# Reshaping a nanobody's interface with a beta strand repeat protein

The target was a DUF4097 family beta strand repeat-containing protein from Streptomyces.

Target sequence: MPTIRLIEAFVTLPAGSSLAVVTTSADTTVYGDLARLSVHSVSGDVTAQTVRVLETDTTSGDIAAETVTGELAARSVSGDVQVFSYQGDTANATTVSGDISLSATAQATGFITANSVSGDVHVTGAGHLTPRVHSVSGYALAH

Starting nanobody, numbered sequentially along the chain: QVQLQESGGGLVQPGGSLRLSCAASGTLIESLFVGWYRQAPGKERELVASINVLGETKYAESVEGRFTISRDNVKNTLYLQMNSLKPEDTAMYYCRDIKEKSWGQGTQVTVSS

Predicted complex (target, then binder):
């Protein structure tokens, strides 16, 4: 009698797997260690624990990762991008109105680029690097 | 609405121990991907320890072997047991669900003789 329109999928993969996900509104949550996570979504949020290569593209879905160890490529229109422990060698985050927060560790190398039109951009822990941060009308700070 | 409330900070001598608490409301603690973070004066906030929904834990290298993250699902509370404390552990400590967009008030830990 009750109609259920919510479907949840639970998948178990070996550690170090790669995963590609395409959704419209479903959230993607990944625990454990992945070599690569690629997510394309309109409004679905993306949450990852530890990923070497994180590639995400959302319209309004938020993107949050605890640890990225190799490459970050994140795009959103209005979703926020947060990485709590960036240890990689290439980071590129771009939003239109979403905020970007990227906390680098001493292990981070290479290049960090973070851009927004109206969102705030904060890159921290990158004093040993020369991050390129910009926001047209928001605040941008690297230190 | 999920709410996390830190407590248990204080002043302690080097080599001492302290247990921080993070009480959850509005959801079950075992359904959250929660971490302890700290910010020392003049430094950036850093991840200290986390526990995912599956109960798997991770620790920063600087605290491994000395700190233990755990949760009590009956009390709906996350804990950080801190042993062998050092002056460099002095910081404001925060618990935070990975999807939360703002930080709480935190609880101060000061390690000084």
């Amino acid at each position: 009698m009750p109609t259920i329109r919510l479907i949840e999928a639970f998948v178990t993969l070996p550690a170090g797997s790669s995963l590609a996900v395409v959704t419209t509104s479903a959230d993607t949550t990944v625990y454990g260690d992945l070599a690569r996570l690629s997510v394309h979504s309109v409004s679905g949020d993306v949450t990852a624990q530890t990923v070497r290569v994180l590639e995400t593209d959302t319209t309004s879905g938020d993107i949050a990762a605890e640890t990225v160890t190799g490459e970050l490529a994140a795009r959103s229109v209005s979703g926020d991008v947060q990485v709590f422990s960036y240890q990689g060698d290439t980071a590129n985050a771009t939003t239109v109105s979403g905020d970007i927060s990227l906390s680098a560790t001493a292990q981070a190398t290479g290049f960090i680029t973070a851009n927004s039109v109206s969102g705030d951009v904060h890159v921290t822990g990158a004093g040993h690097l020369t991050p390129r941060v910009h926001s047209v009308s928001g605040y941008a700070l690297a230190h | 609405q999920v709410q996390l409330q830190e407590s248990g900070g204080g002043l302690v001598q080097p080599g001492g121990s302290l247990r921080l608490s993070c009480a959850a409301s509005g959801t079950l603690i075992e359904s959250l991907f929660v971490g302890w973070y700290r910010q020392a004066p003049g430094k950036e906030r850093e991840l200290v320890a986390s526990i995912n929904v599956l109960g798997e834990t991770k620790y920063a290298e600087s605290v491994e072997g000395r700190f233990t993250i755990s949760r009590d699902n009956v009390k709906n509370t996350l804990y950080l047991q801190m042993n062998s404390l050092k002056p460099e552990d002095t910081a404001m400590y925060y618990c935070r669900d990975i999807k939360e967009k703002s930080w709480g008030q935190g609880t101060q830990v000061t390690v000084s003789s």

All structures and binding changes described here were computed, not measured.

## CDR2 and the base of CDR3

N52A rendered the binder far less potent in the prediction. In CDR2, N52 had rested against target Y31 and hydrogen-bonded to target Q49. With alanine, the complex could not be modelled reliably. Losing the amide probably cost both the bond and some packing, and the starting design remained the running best.

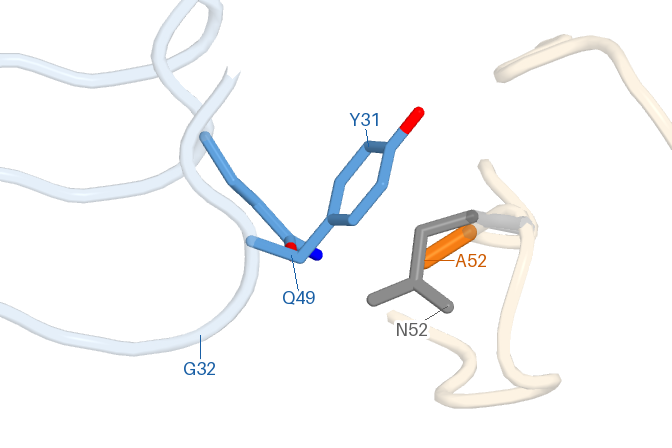
Binder mutation N52A laid onto the earlier design's pose, with the old side chain gray, the new one orange, and target Y31, G32 and Q49 blue. The close-ups each come from a single predicted structure, whose polar contacts are dashed; the text goes by what most predictions agree on, which may be fewer bonds.

As for R96F, the binder ended up with about the same predicted binding as before. R96, at the base of CDR3, had hydrogen-bonded to target Q82 and leaned on target F84. Phenylalanine kept only the F84 contact. Binder Y37 lost touch with F84, while binder K58 and K101 gained packing against target Q49 and D80, respectively. These changes may have cancelled out, and the mutation was not kept.

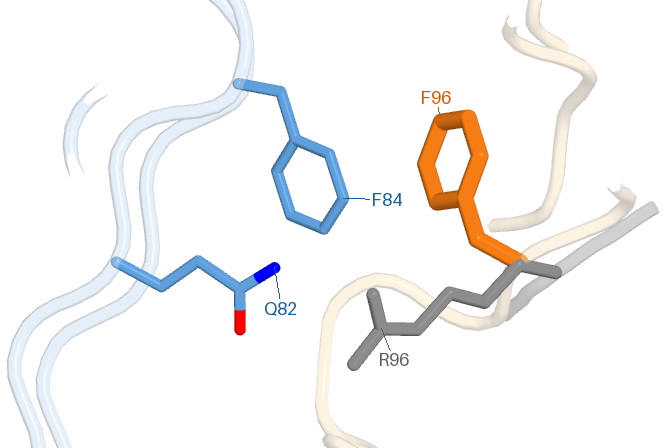
Binder mutation R96F with target Q82 and F84.

S50D made the binder a far looser one than the running best, according to the model. The small hydroxyl of S50 in CDR2 had hydrogen-bonded to target E66. Aspartate would put a negative charge beside that glutamate, and repulsion may explain why the mutant had no convincing placement on the target.

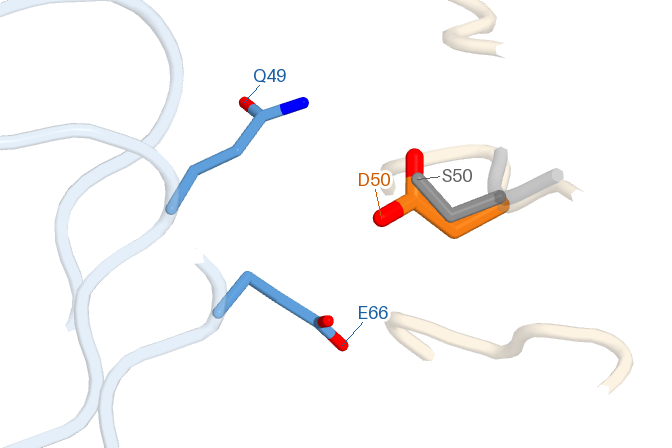
Binder mutation S50D with target Q49 and E66.

## Where CDR1 meets target Y31

The predicted effect of F33P was much weaker binding. F33 in CDR1 had lain against target Y31, Q49 and E66, whereas the mutant's position was uncertain. Proline has little reach and constrains the backbone, either of which could have disrupted this patch.

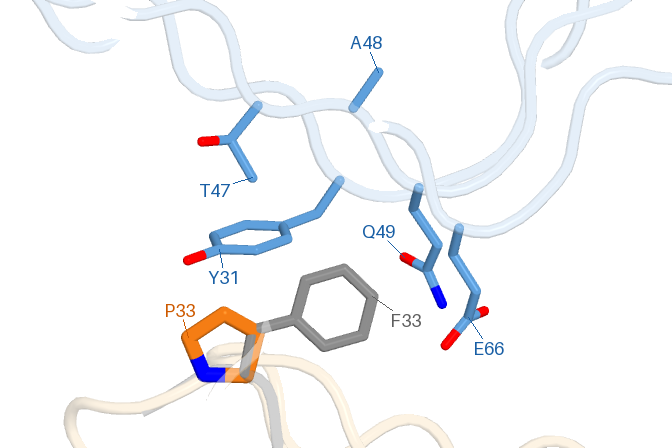
Binder mutation F33P laid onto the earlier design's pose, with target Y31, T47, A48, Q49 and E66.

F33Q was worth a look, because it sharply impaired computed binding. Again, no dependable complex emerged. Glutamine spares the backbone proline's restrictions but is polar, which suggests that the spot beside target Y31 needed a hydrophobic partner.

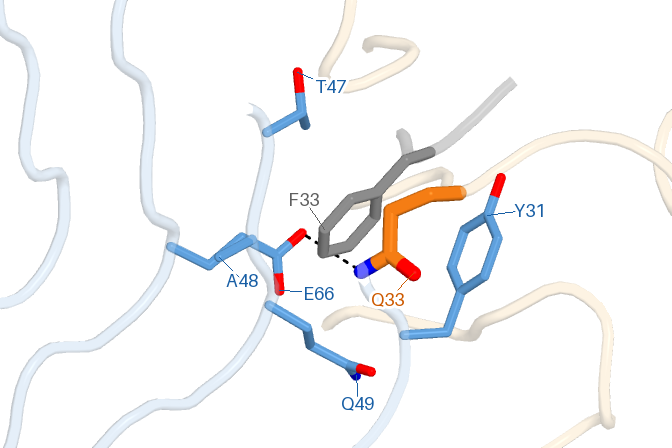
Binder mutation F33Q with target Y31, T47, A48, Q49 and E66.

F33L rendered the binder more potent in the model. Leucine held on to target Y31 and Q49 but no longer reached target E66, and binder L54 lost its contact with Y31. A smaller hydrophobic side chain may have preserved the useful packing without crowding the charged glutamate. This mutant became the running best.

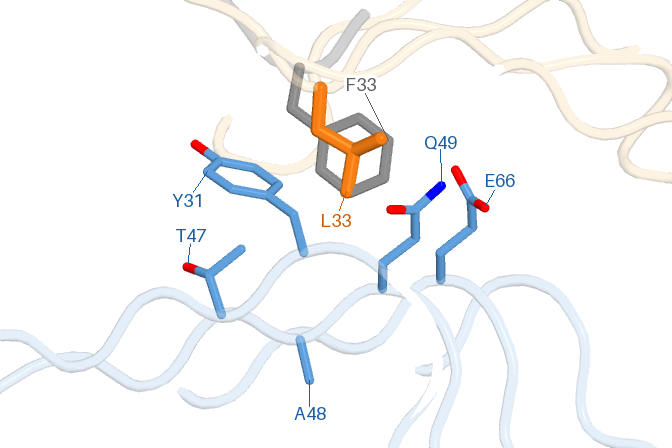
Binder mutation F33L with target Y31, T47, A48, Q49 and E66.

## Target E66 and the rim of the interface

As for S50T, the binder ended up with far worse predicted binding than the F33L design. Threonine retained serine's hydrogen bond to target E66 and also pressed against that residue, while binder R96 lost its bond to target Q82. The extra methyl group may have nudged the partners out of alignment, so a hydroxyl alone was apparently not enough.

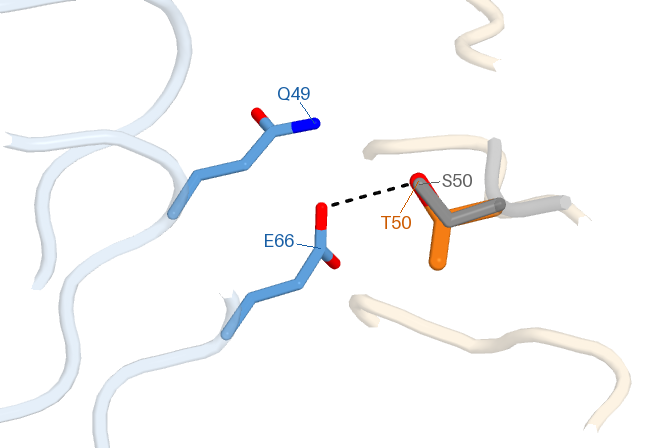
Binder mutation S50T with target Q49 and E66.

E56T was expected to make the binder looser than the running best. E56 in CDR2 had only grazed target G32, and threonine just brushed target Q49. Such marginal contacts did not explain the decline.

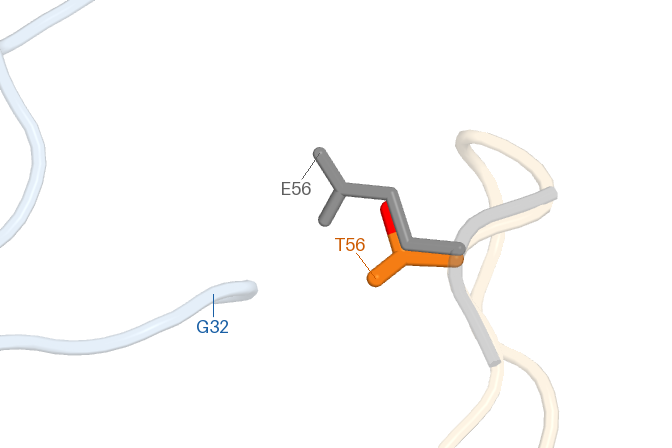
Binder mutation E56T with target G32.

The computed effect of E100A was stronger binding. E100 in CDR3 had made only glancing contact with target Q82, and alanine had no lasting partner. Elsewhere, the binder's framework residue E44 gained a hydrogen bond to target H143. Removing a negative charge may have helped, since neighbouring binder K101 faced acidic target D62. E100A joined F33L in the running best.

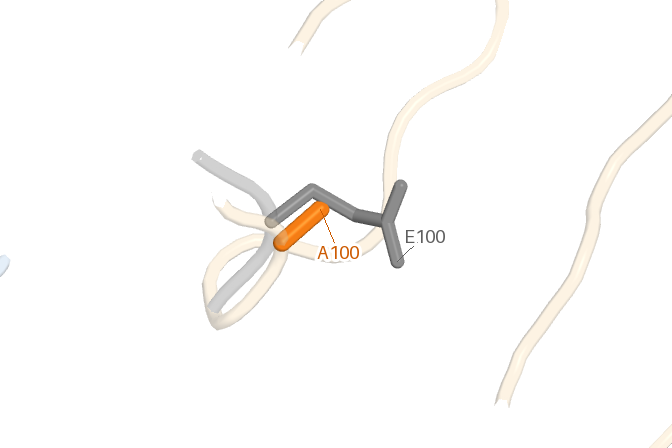
Binder mutation E100A, with no target residue close enough to be drawn.

## CDR2 along target Y31 and G32

N52A was worth a look on this new background, because it severely impaired predicted binding. Binder N52 had been nestled against target Y31 and Q49, still hydrogen-bonded to the latter. Alanine again left the binding arrangement unresolved, so the two retained mutations did not appear to make the asparagine dispensable.

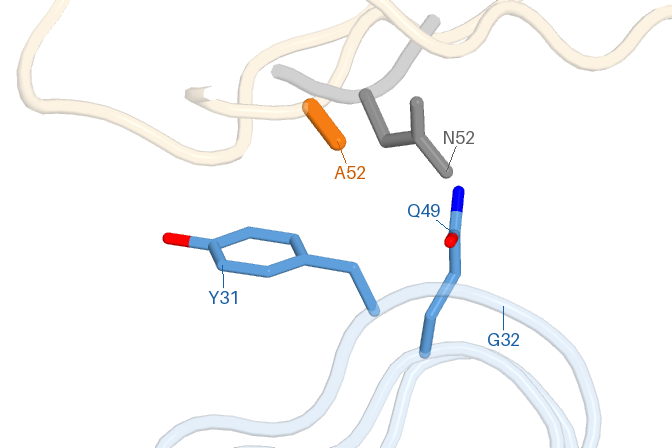
Binder mutation N52A with target Y31, G32 and Q49.

E56N rendered the binder less potent in the prediction. The faint contact with target G32 gave way to no consistent contact at all. Over in CDR3, binder R96 and K99 lost their hydrogen bonds to target Q82 and T29, respectively. This hinted at a shift in how the binder sat, though the local contacts offered no cause.

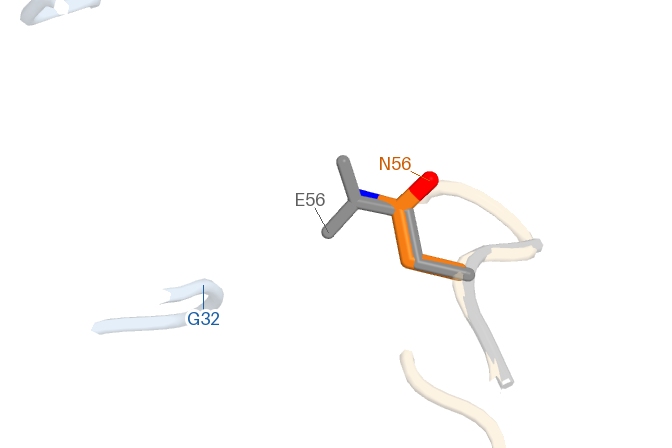
Binder mutation E56N with target G32.

## The hydrophobic contacts of CDR3 and CDR1

As for I98F, the binder ended up binding far worse in the model. I98 in CDR3 had been tucked among target T47, A64, A65, E66 and F84. With phenylalanine, the binder could not be placed with any certainty. The rigid ring was probably too bulky for a site that isoleucine already filled.

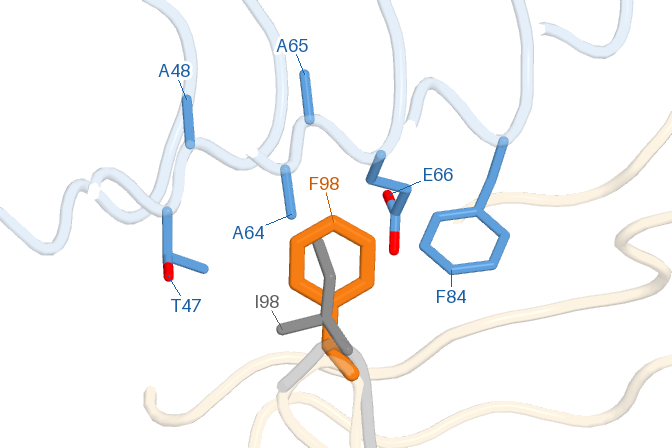
Binder mutation I98F with target T47, A48, A64, A65, E66 and F84.

L33I was predicted to make the binder much looser than the running best. Like leucine, isoleucine touched target Y31 and Q49. However, binder K99 lost its hydrogen bond to target T29 and its packing against target T47. Binder E44 gained contact with target G125, binder K58 hydrogen-bonded to target T50, and the backbone of binder A100 bonded to target Q82.

This mixed exchange did not readily explain so large a drop. Isoleucine branches closer to the backbone than leucine does, which may have altered how the surrounding loops settled.

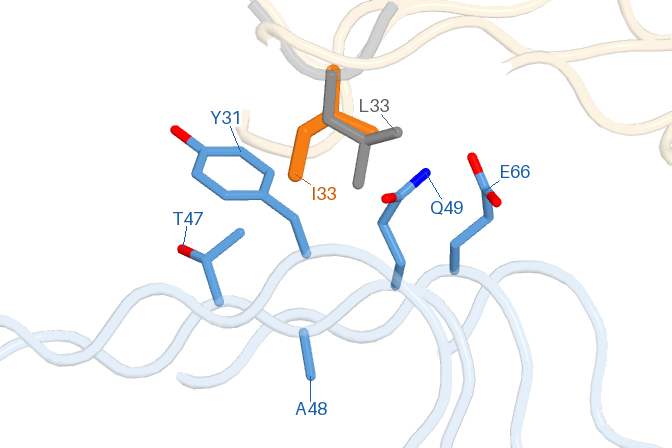
Binder mutation L33I with target Y31, T47, A48, Q49 and E66.

## CDR2 near target Q49

The modelled effect of E56I was weaker binding. Isoleucine skimmed target Q49 in place of G32, and binder E44 traded its hydrogen bond with target H143 for packing against target G125. Threonine, asparagine and isoleucine all removed a negative charge and shortened the side chain. Either property could have mattered, but the direct contacts did not show how.

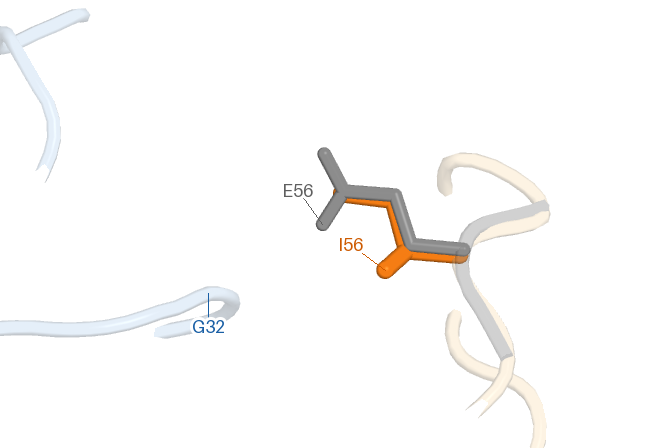
Binder mutation E56I with target G32.

N52T was worth a look, because it greatly impaired predicted binding. Where binder N52 had engaged target Y31 and Q49, the mutant gave no trustworthy structure of the complex. Threonine can form hydrogen bonds, but its shorter, branched side chain probably could not reproduce the amide's reach and geometry, any more than alanine could.

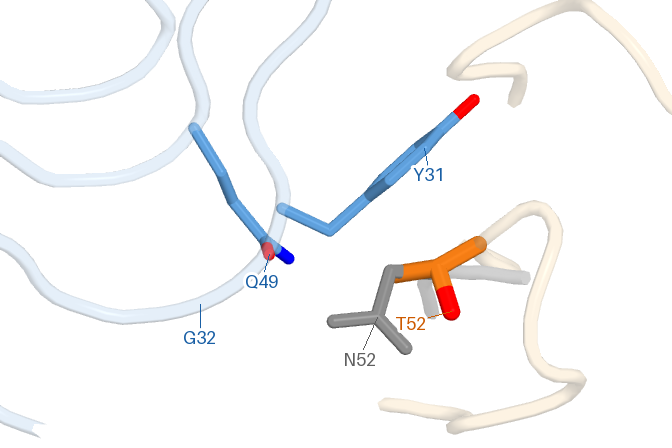
Binder mutation N52T with target Y31, G32 and Q49.

## The whole interface

The best design overall was F33L+E100A. It was predicted to bind far better than the starting nanobody, and its interface was modelled with confidence.

Final sequence: QVQLQESGGGLVQPGGSLRLSCAASGTLIESLLVGWYRQAPGKERELVASINVLGETKYAESVEGRFTISRDNVKNTLYLQMNSLKPEDTAMYYCRDIKAKSWGQGTQVTVSS

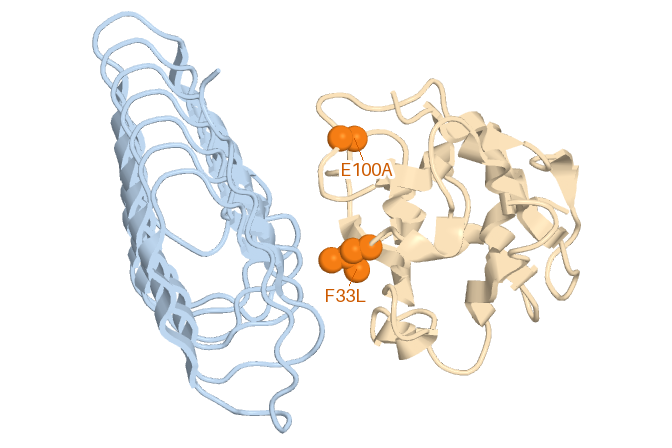
The final complex, with the target pale blue, the binder pale orange, and the side chains changed by F33L+E100A as orange spheres.

The predictions favored a closely fitted set of binder side chains around target Y31, Q49 and E66. Position 33 did best with leucine, ahead of phenylalanine, while proline, glutamine and even isoleucine fared badly. Position 52 called for asparagine's amide opposite target Q49, and position 50 for serine's small hydroxyl opposite target E66. At position 98, isoleucine suited the site far better than phenylalanine.

Around this centre, binder Y37, R96 and W103 joined I98 against target F84, with phenylalanine tolerated at 96. Binder K58 and K101 formed salt bridges with target D33 and D62, and binder K99 and E44 hydrogen-bonded to target T29 and H143, respectively. Those lysines and E44 were never mutated, so their importance was untested.

At the binder's rim, the predictions preferred alanine to glutamate at 100 but favored keeping glutamate at 56, so acidic residues were best judged individually. At the centre, they argued against a negative charge facing target E66, branching next to the backbone at binder positions 33, 50 and 52, and aromatic bulk at 98.